# Mutating a nanobody against dynein light chain

The target is dynein light chain from Opisthorchiidae.

Target sequence: MSEVKMIQSELPEAMEGSAVSYAKDAMKLRTTESEMAKHVKTKMDAAFGKHWHCVVGKNFGSYVTHDPGNYVFFYVDKMAFQISRFG

Starting nanobody, numbered sequentially along the chain: QVQLQESGGGLVQAGGSLRLSCTVSGRTFSDSRLGWFRQAAGKGREFVAAMRVKLNITYHTDSVKGRFTISKDSAKNTMYLQMNSLKPEDTAVYYCAHVDSDGSVRPAESYANWGQGTQVTVSS

Folding the sequences together gives this model.
């Protein structure tokens, strides 16, 4: 069973739960971080409207500007997912 | 009627470890949103950690990240708080609590049911 560590979230908890579920599915269905990011971004766009961005990796720094309330960062096991909306 | 029972508190030296337990009854554990809070003498209740059991999502306040780990044993309807590298500043009564809805897990106001608390005392 995957462990999810929520690091930072501005999302409503229902949307937060969807983001986590998409990330778990991405890790089951895809083999590269780039493919996982595409999967999650695509699902977020379809569910909540366009211009989501997703970065996936095991070790990275980041600092981004995003629309207020449209940011989440969490780990699924050792894999970090940064999901934000901008544009 | 959710009932919560904490255990595992006690006196420990700085740098030591304790594991707190919170047993949940009167509700399906897998659908629970559970939190740990602490209250030092003369202070308000402070969020420590929380878990959305269904999705296995964990949350920790910044001051305990890397030292405290929330976990669960669903077969025992029990949530745990593993506390390592304890400091005197961690001295408090620790409470487990349950959110009755899809409310946020960080604010104490979201929590409808609380345990009686267990004392943790960290000596220098």
């Amino acid at each position: 069973m995957s462990e999810v560590k929520m690091i930072q979230s501005e999302l409503p908890e229902a949307m937060e739960g969807s983001a986590v579920s998409y990330a778990k599915d991405a890790m089951k269905l895809r083999t590269t971080e780039s493919e996982m990011a595409k999967h999650v971004k695509t699902k977020m766009d379809a569910a909540f409207g366009k211009h989501w961005h997703c970065v996936v990796g095991k070790n990275f720094g980041s600092y981004v500007t995003h629309d207020p309330g449209n940011y989440v960062f969490f780990y699924v096991d050792k894999m970090a997912f940064q999901i934000s909306r901008f544009g | 009627q959710v009932q919560l029972q904490e255990s595992g508190g006690g006196l420990v030296q700085a740098g030591g470890s304790l594991r707190l337990s919170c047993t949940v009854s009167g509700r399906t554990f897998s659908d629970s949103r559970l939190g740990w809070f602490r209250q030092a003498a003369g202070k308000g209740r402070e969020f420590v950690a929380a878990m959305r059991v269904k999705l296995n999502i964990t949350y920790h306040t910044d001051s305990v990240k890397g030292r405290f780990t929330i976990s669960k044993d669903s077969a025992k309807n029990t949530m745990y708080l593993q506390m390592n590298s304890l400091k005197p500043e961690d001295t408090a009564v620790y409470y487990c609590a349950h959110v009755d809805s899809d409310g946020s897990v960080r604010p104490a106001e979201s929590y409808a049911n609380w345990g009686q608390g267990t004392q943790v005392t960290v000596s220098s």

Every structure and binding effect described here is a computed prediction, and none has been measured.

## The target's N-terminal strand and E13

The first mutant carries T58L in CDR2, and judged against the starting design, its predicted hold on the target is firmer. T58 hydrogen-bonds backbone to backbone with target V4 and M6, and also bonds through its side chain to the V4 backbone. Leucine keeps the backbone pairing and trades the side-chain bond for packing against target E3. Even glutamate offers a nonpolar stem, and covering it seems to repay the loss. This mutant becomes the incumbent, the best design so far.

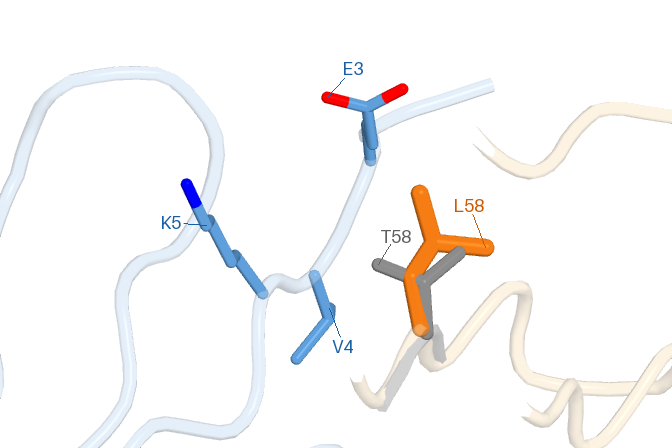
T58L beside target E3, V4 and K5, with the old side chain in gray, the new one in orange and target residues in blue. Throughout, dashed lines are the polar contacts of just the one model drawn; the text follows the consensus of the predictions, so the two can differ.

In silico, G103M with V105F in CDR3 should lower affinity for the target. Methionine, like the glycine before it, only grazes target E13. Phenylalanine packs against E13, but the backbone hydrogen bond that V105 made to it disappears. Bulk may be a poor substitute for that bond, though either mutation could be responsible. Neither is kept.

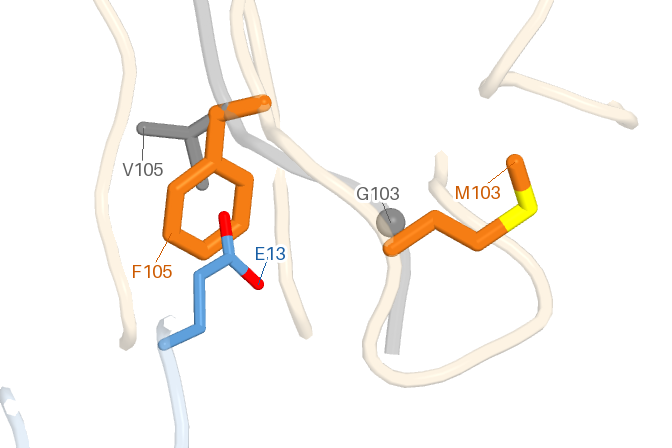
G103M and V105F near target E13.

Grafting L58R and Y59F onto the incumbent greatly loosens its predicted grip. Binder L58 packed against target E3, while Y59 lay against target M6 and E16 and hydrogen-bonded to E16. Phenylalanine lacks the hydroxyl for that bond, and arginine puts a charge where leucine was. The mutant cannot be placed reliably on the target, so its contacts are unknown, and the incumbent stays.

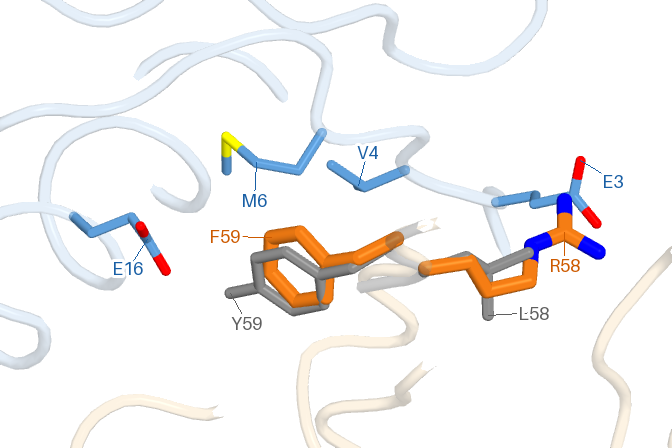
L58R and Y59F laid onto the earlier design's pose, with target E3, V4, M6 and E16.

With S104N and P107I in CDR3, the binder is predicted to bind better. S104 only brushed target E13, and neither P107 nor the new residues touch the target consistently. The changes appear elsewhere: binder R52 and D102 now pack against E13, despite D102 sharing its charge, and V105 loses its backbone bond to it. Replacing a rigid proline may let the loop settle differently, but the contacts do not establish a cause. Both mutations are carried forward.

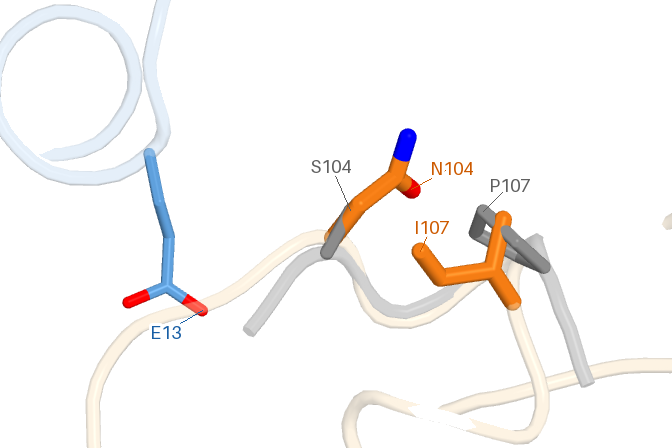
S104N and P107I with target E13.

For binding, N56L in CDR2 together with D102E in CDR3 is predicted to be beneficial. Leucine gives up asparagine's hydrogen bond to the backbone of target S2, keeps the packing on M1 and the backbone pairing with V4, and adds packing on E3. The longer E102 reaches target A14 while still lying against the like-charged E13. Broader packing may explain the gain, though the credit cannot be divided. This mutant is the new incumbent.

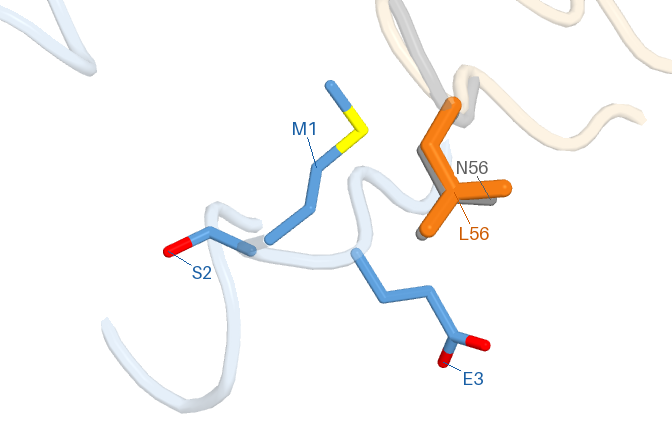
N56L beside target M1, S2 and E3.

With L56G, the binder is expected to bind much less avidly. Glycine preserves the backbone bond to target V4 but has no side chain to rest on M1 and E3. Because this mutation comes alone, it shows that the leucine matters in the model, probably through its packing and perhaps also because glycine makes the loop floppier. L56 stays.

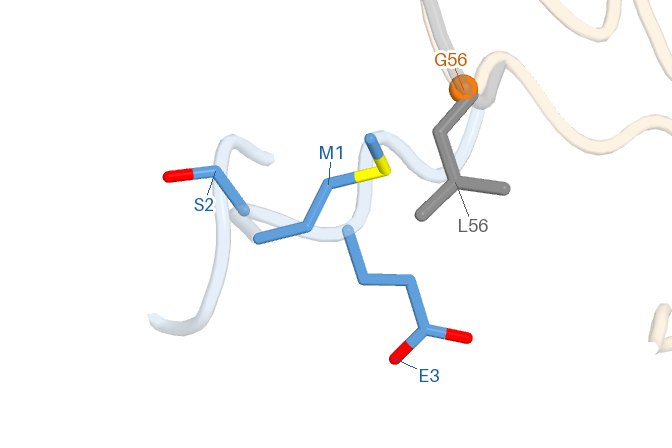
L56G beside target M1, S2 and E3.

## Around the target's E13 and E16

Judged against the incumbent, the mutant with R33K in CDR1 and V105Y in CDR3 has a looser predicted hold. Lysine keeps arginine's salt bridge to target E13. Tyrosine packs on E13 and hydrogen-bonds to it where valine hardly reached, and binder R52 gains a salt bridge to E13 too. These richer contacts do not explain the decline, and the pair is dropped.

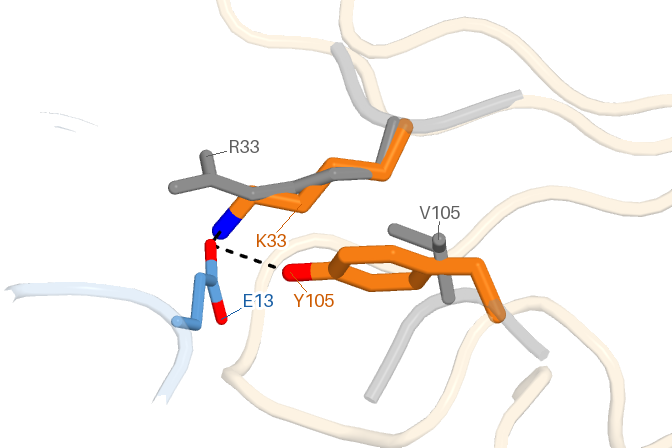
R33K and V105Y around target E13.

In silico, R52H with K54I in CDR2 should lower affinity sharply. Binder R52 packs on target E13, hydrogen-bonds to its backbone and forms a salt bridge with E16, whereas K54 just skims target M1. The mutant has no dependable modelled pose. Histidine is shorter than arginine and mostly uncharged, making position 52 the likelier culprit. The incumbent stands.

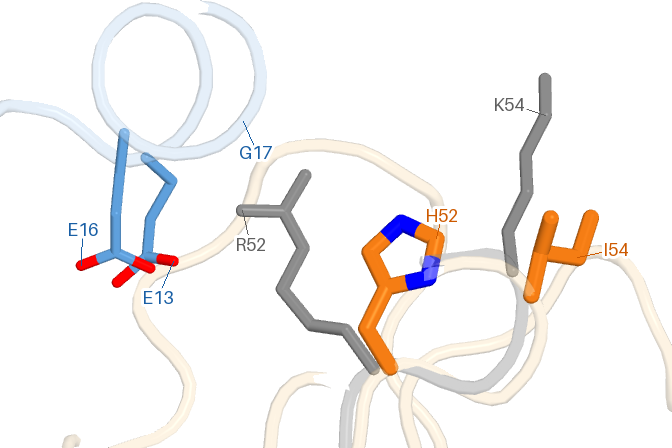
R52H and K54I with target E13, E16 and G17.

## The CDR2 strand and its neighbours

Adding K54P and L58H to the incumbent severely loosens its modelled grip. Histidine keeps the backbone pairing with target V4 and M6 but loses leucine's packing on E3, and binder L56 comes off E3 as well. Proline gives up lysine's faint touch on target M1 and might distort the loop. Backbone pairing evidently needs support, although these mutations cannot be separated. Both are discarded.

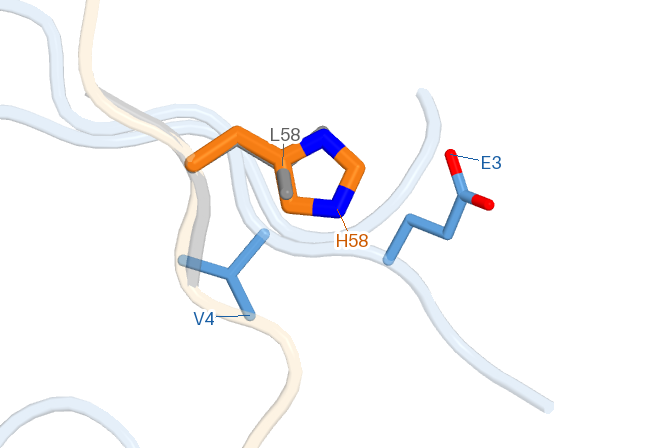
L58H beside target E3 and V4.

With Y59T in CDR2 and R106N in CDR3, the binder is predicted to bind far worse. Threonine scarcely reaches target M6 and loses tyrosine's packing and hydrogen bond on E16. In the incumbent, R106 forms a salt bridge with the same glutamate, which asparagine cannot replace. Stripping these partners from E16 probably accounts for the fall, despite a new salt bridge from binder R52 to target E13. Neither mutation is kept.

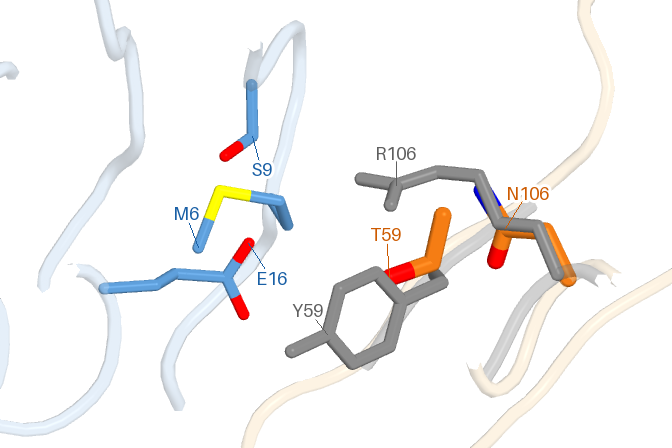
Y59T and R106N with target M6, S9 and E16.

For binding, L56G combined with S110N in CDR3 is predicted to be very harmful. Glycine again retains the backbone bond to target V4 and forfeits the packing on M1 and E3. Position 110 has no lasting target contact with either side chain, and binder R52 gains a salt bridge to target E13. L56G alone fared similarly, so it is enough to explain the result. The incumbent remains.

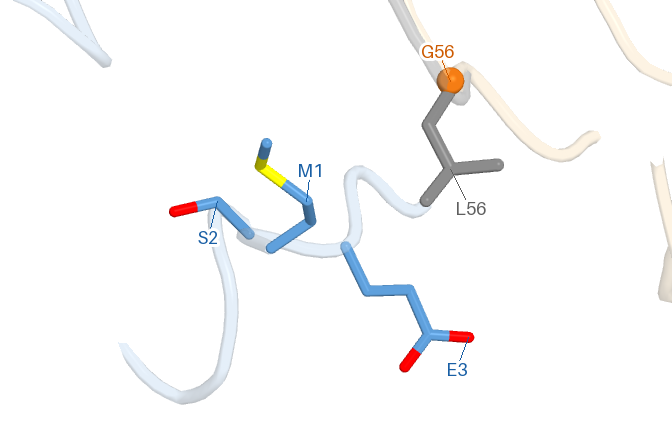
L56G with target M1, S2 and E3.

## The helix face and the strand beside it

With R33K and R106K, the binder is expected to bind about as before. K33 keeps the salt bridge to target E13 and also packs against it. K106 loses arginine's salt bridge to target E16, while binder R52 adds one to E13. Unless these changes offset each other, the R106 bridge is dispensable. The tolerance of K33 also points to V105Y as the likelier cause of the earlier decline. The incumbent is retained.

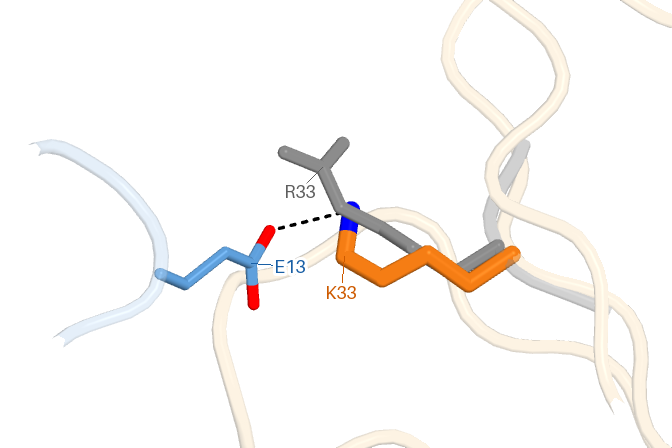
R33K beside target E13.

Judged against the incumbent, the mutant with I57R in CDR2 and G103A in CDR3 has a far looser predicted hold. I57 nestles against target V4, M6 and V20, a hydrophobic patch joining strand and helix, and the G103 backbone hydrogen-bonds to target E13. No trustworthy pose emerges for the mutant. Pushing a charge into that patch would be costly, though alanine might also disturb CDR3. Both are dropped.

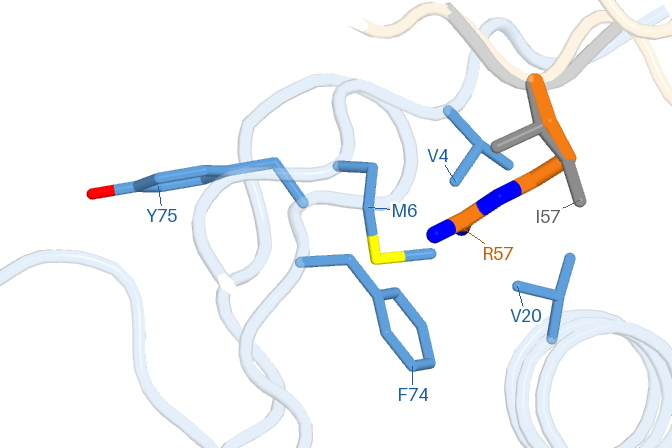
I57R laid onto the earlier design's pose, with target V4, M6, V20, F74 and Y75.

In silico, Y59F with S101N in CDR3 should lower affinity. Phenylalanine still packs on target M6 and E16 but cannot hydrogen-bond to E16. Position 101 stays at the fringe of target E13, and binder R52 gains a salt bridge to that residue. The missing hydroxyl is the most visible loss, suggesting that Y59 contributes through both its ring and its polar tip. The incumbent stays.

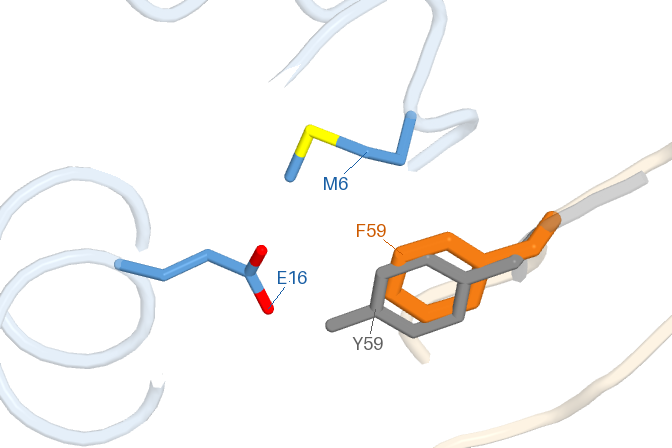
Y59F beside target M6 and E16.

Introducing R52I into the incumbent greatly loosens its predicted grip. Isoleucine still packs on target E13, and binder R33 begins to do so, but the hydrogen bond to the E13 backbone and the salt bridge to E16 are gone. This single mutation suggests that nonpolar contact cannot replace arginine's charged, hydrogen-bonding head on this acidic stretch of helix. R52 is kept.

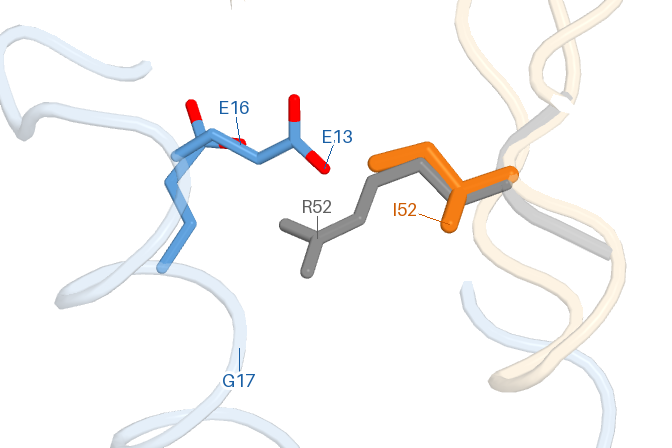
R52I with target E13, E16 and G17.

## CDR2 across strand and helix

With L56R, the binder is predicted to bind worse. Arginine keeps the packing on target M1 and the backbone bond to V4, but it loses contact with E3 and forms no salt bridge there despite the opposite charge. The penalty is milder than with glycine, consistent with arginine retaining part of leucine's packing. L56 remains.

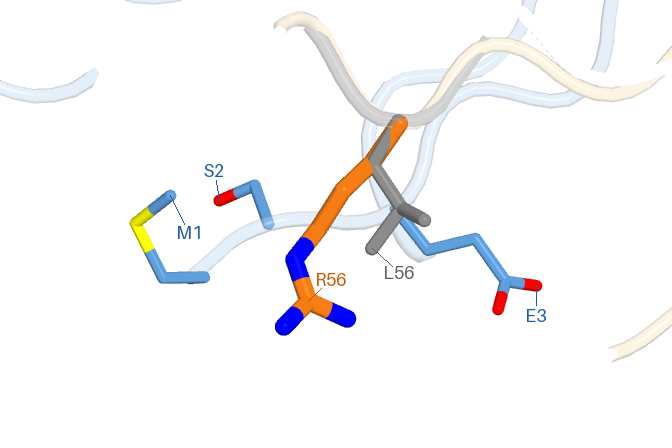
L56R beside target M1, S2 and E3.

For binding, R52L with L56F is expected to be very harmful. Phenylalanine reproduces leucine's contacts with target M1, E3 and V4. L52, like isoleucine before it, packs on target E13 but loses the bond to its backbone and the salt bridge to E16. That resemblance points to position 52 and leaves the effect of F56 uncertain. Neither is carried forward.

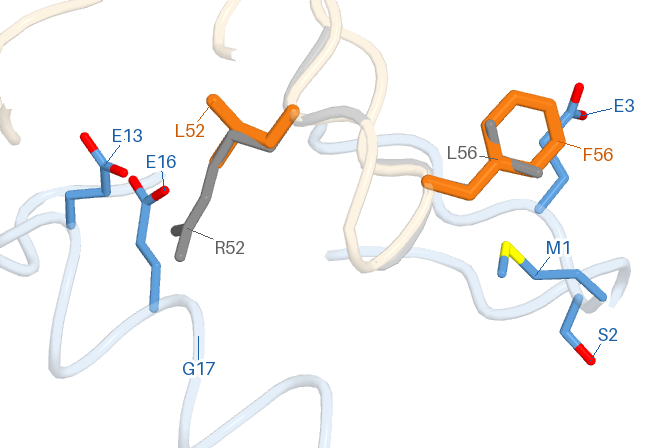
R52L and L56F with target M1, S2, E3, E13, E16 and G17.

With L55N and I57M, the binder is expected to bind far less avidly. Binder L55 lies against target G17, where the absent side chain exposes the helix, and its backbone hydrogen-bonds to target K24. Asparagine is more polar, and methionine may fit the patch of target V4, M6 and V20 less snugly than branched isoleucine. The mutant's placement is too uncertain to test either idea, and the incumbent stands.

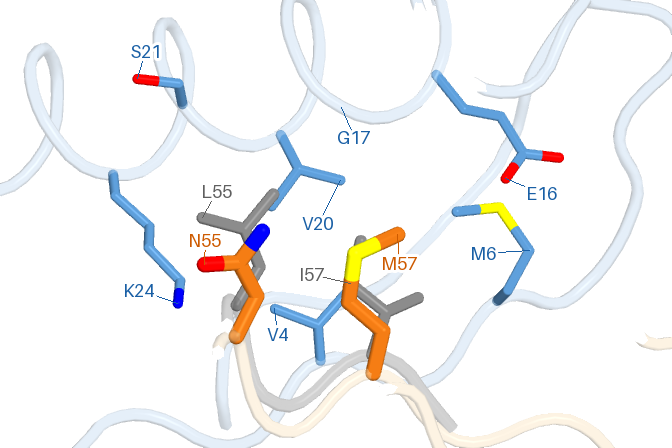
L55N and I57M with target V4, M6, E16, G17, V20, S21 and K24.

Judged against the incumbent, the K54L and I57W mutant has a much looser predicted hold. K54 had only a glancing contact with target M1, whereas I57 sat against target V4, M6 and V20. Tryptophan may be too large for that space, but no credible pose is available to show it, and K54L could contribute. Both are discarded.

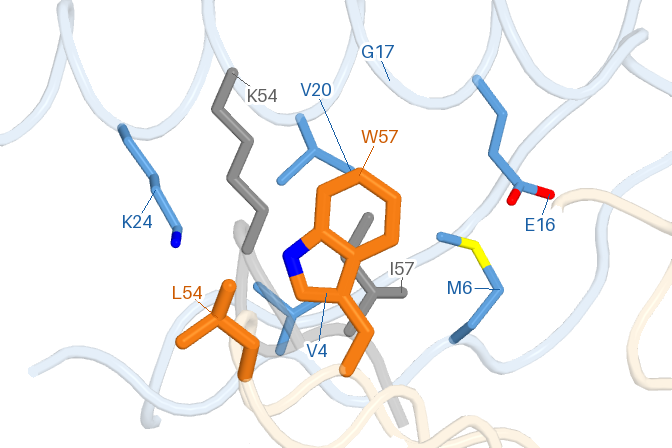
K54L and I57W with target V4, M6, E16, G17, V20 and K24.

## What the target wants from a binder

The best design overall carries N56L, T58L, D102E, S104N and P107I. It has a confidently modelled interface and is predicted to bind far better than the starting nanobody.

Final sequence: QVQLQESGGGLVQAGGSLRLSCTVSGRTFSDSRLGWFRQAAGKGREFVAAMRVKLLILYHTDSVKGRFTISKDSAKNTMYLQMNSLKPEDTAVYYCAHVDSEGNVRIAESYANWGQGTQVTVSS

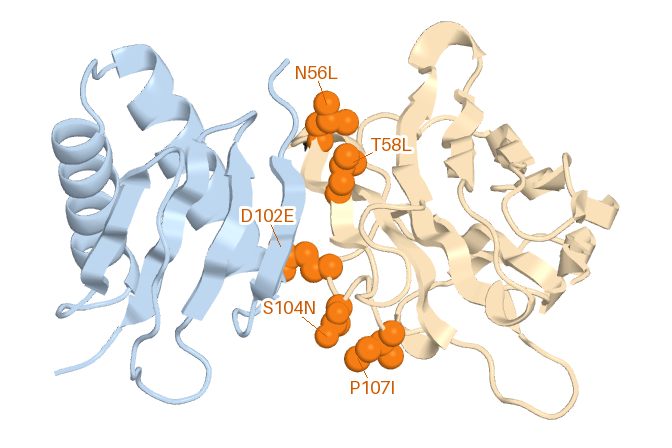
The final complex, with the target in pale blue, the binder in pale orange and side chains that differ from the start as orange spheres.

The predictions favor a CDR2 that pairs its backbone with target V4 and M6 and supports that pairing with nonpolar side chains. Leucines at binder positions 56 and 58 cover target M1 and E3, I57 fills the patch of target V4, M6 and V20, and L55 rests on target G17. Every replacement of I57 or L55 fared badly, though always alongside another mutation.

On the acidic helix, the predictions favor arginine at binder position 52, reaching target E13 and E16, and tyrosine at 59, with its ring on target M6 and its hydroxyl on E16. Positions 33 and 106 accept lysine when changed together. In CDR3, N104 and I107 are favored as a pair without steady target contact, and E102, introduced with L56, is accommodated beside the like-charged target E13.

The predictions argue against removing the positive charge at binder position 52, placing glycine or arginine at 56, and shrinking Y59 or removing its hydroxyl. With less certainty, they also disfavor charge or extra bulk at 57, arginine or histidine at 58, and aromatic residues at 105.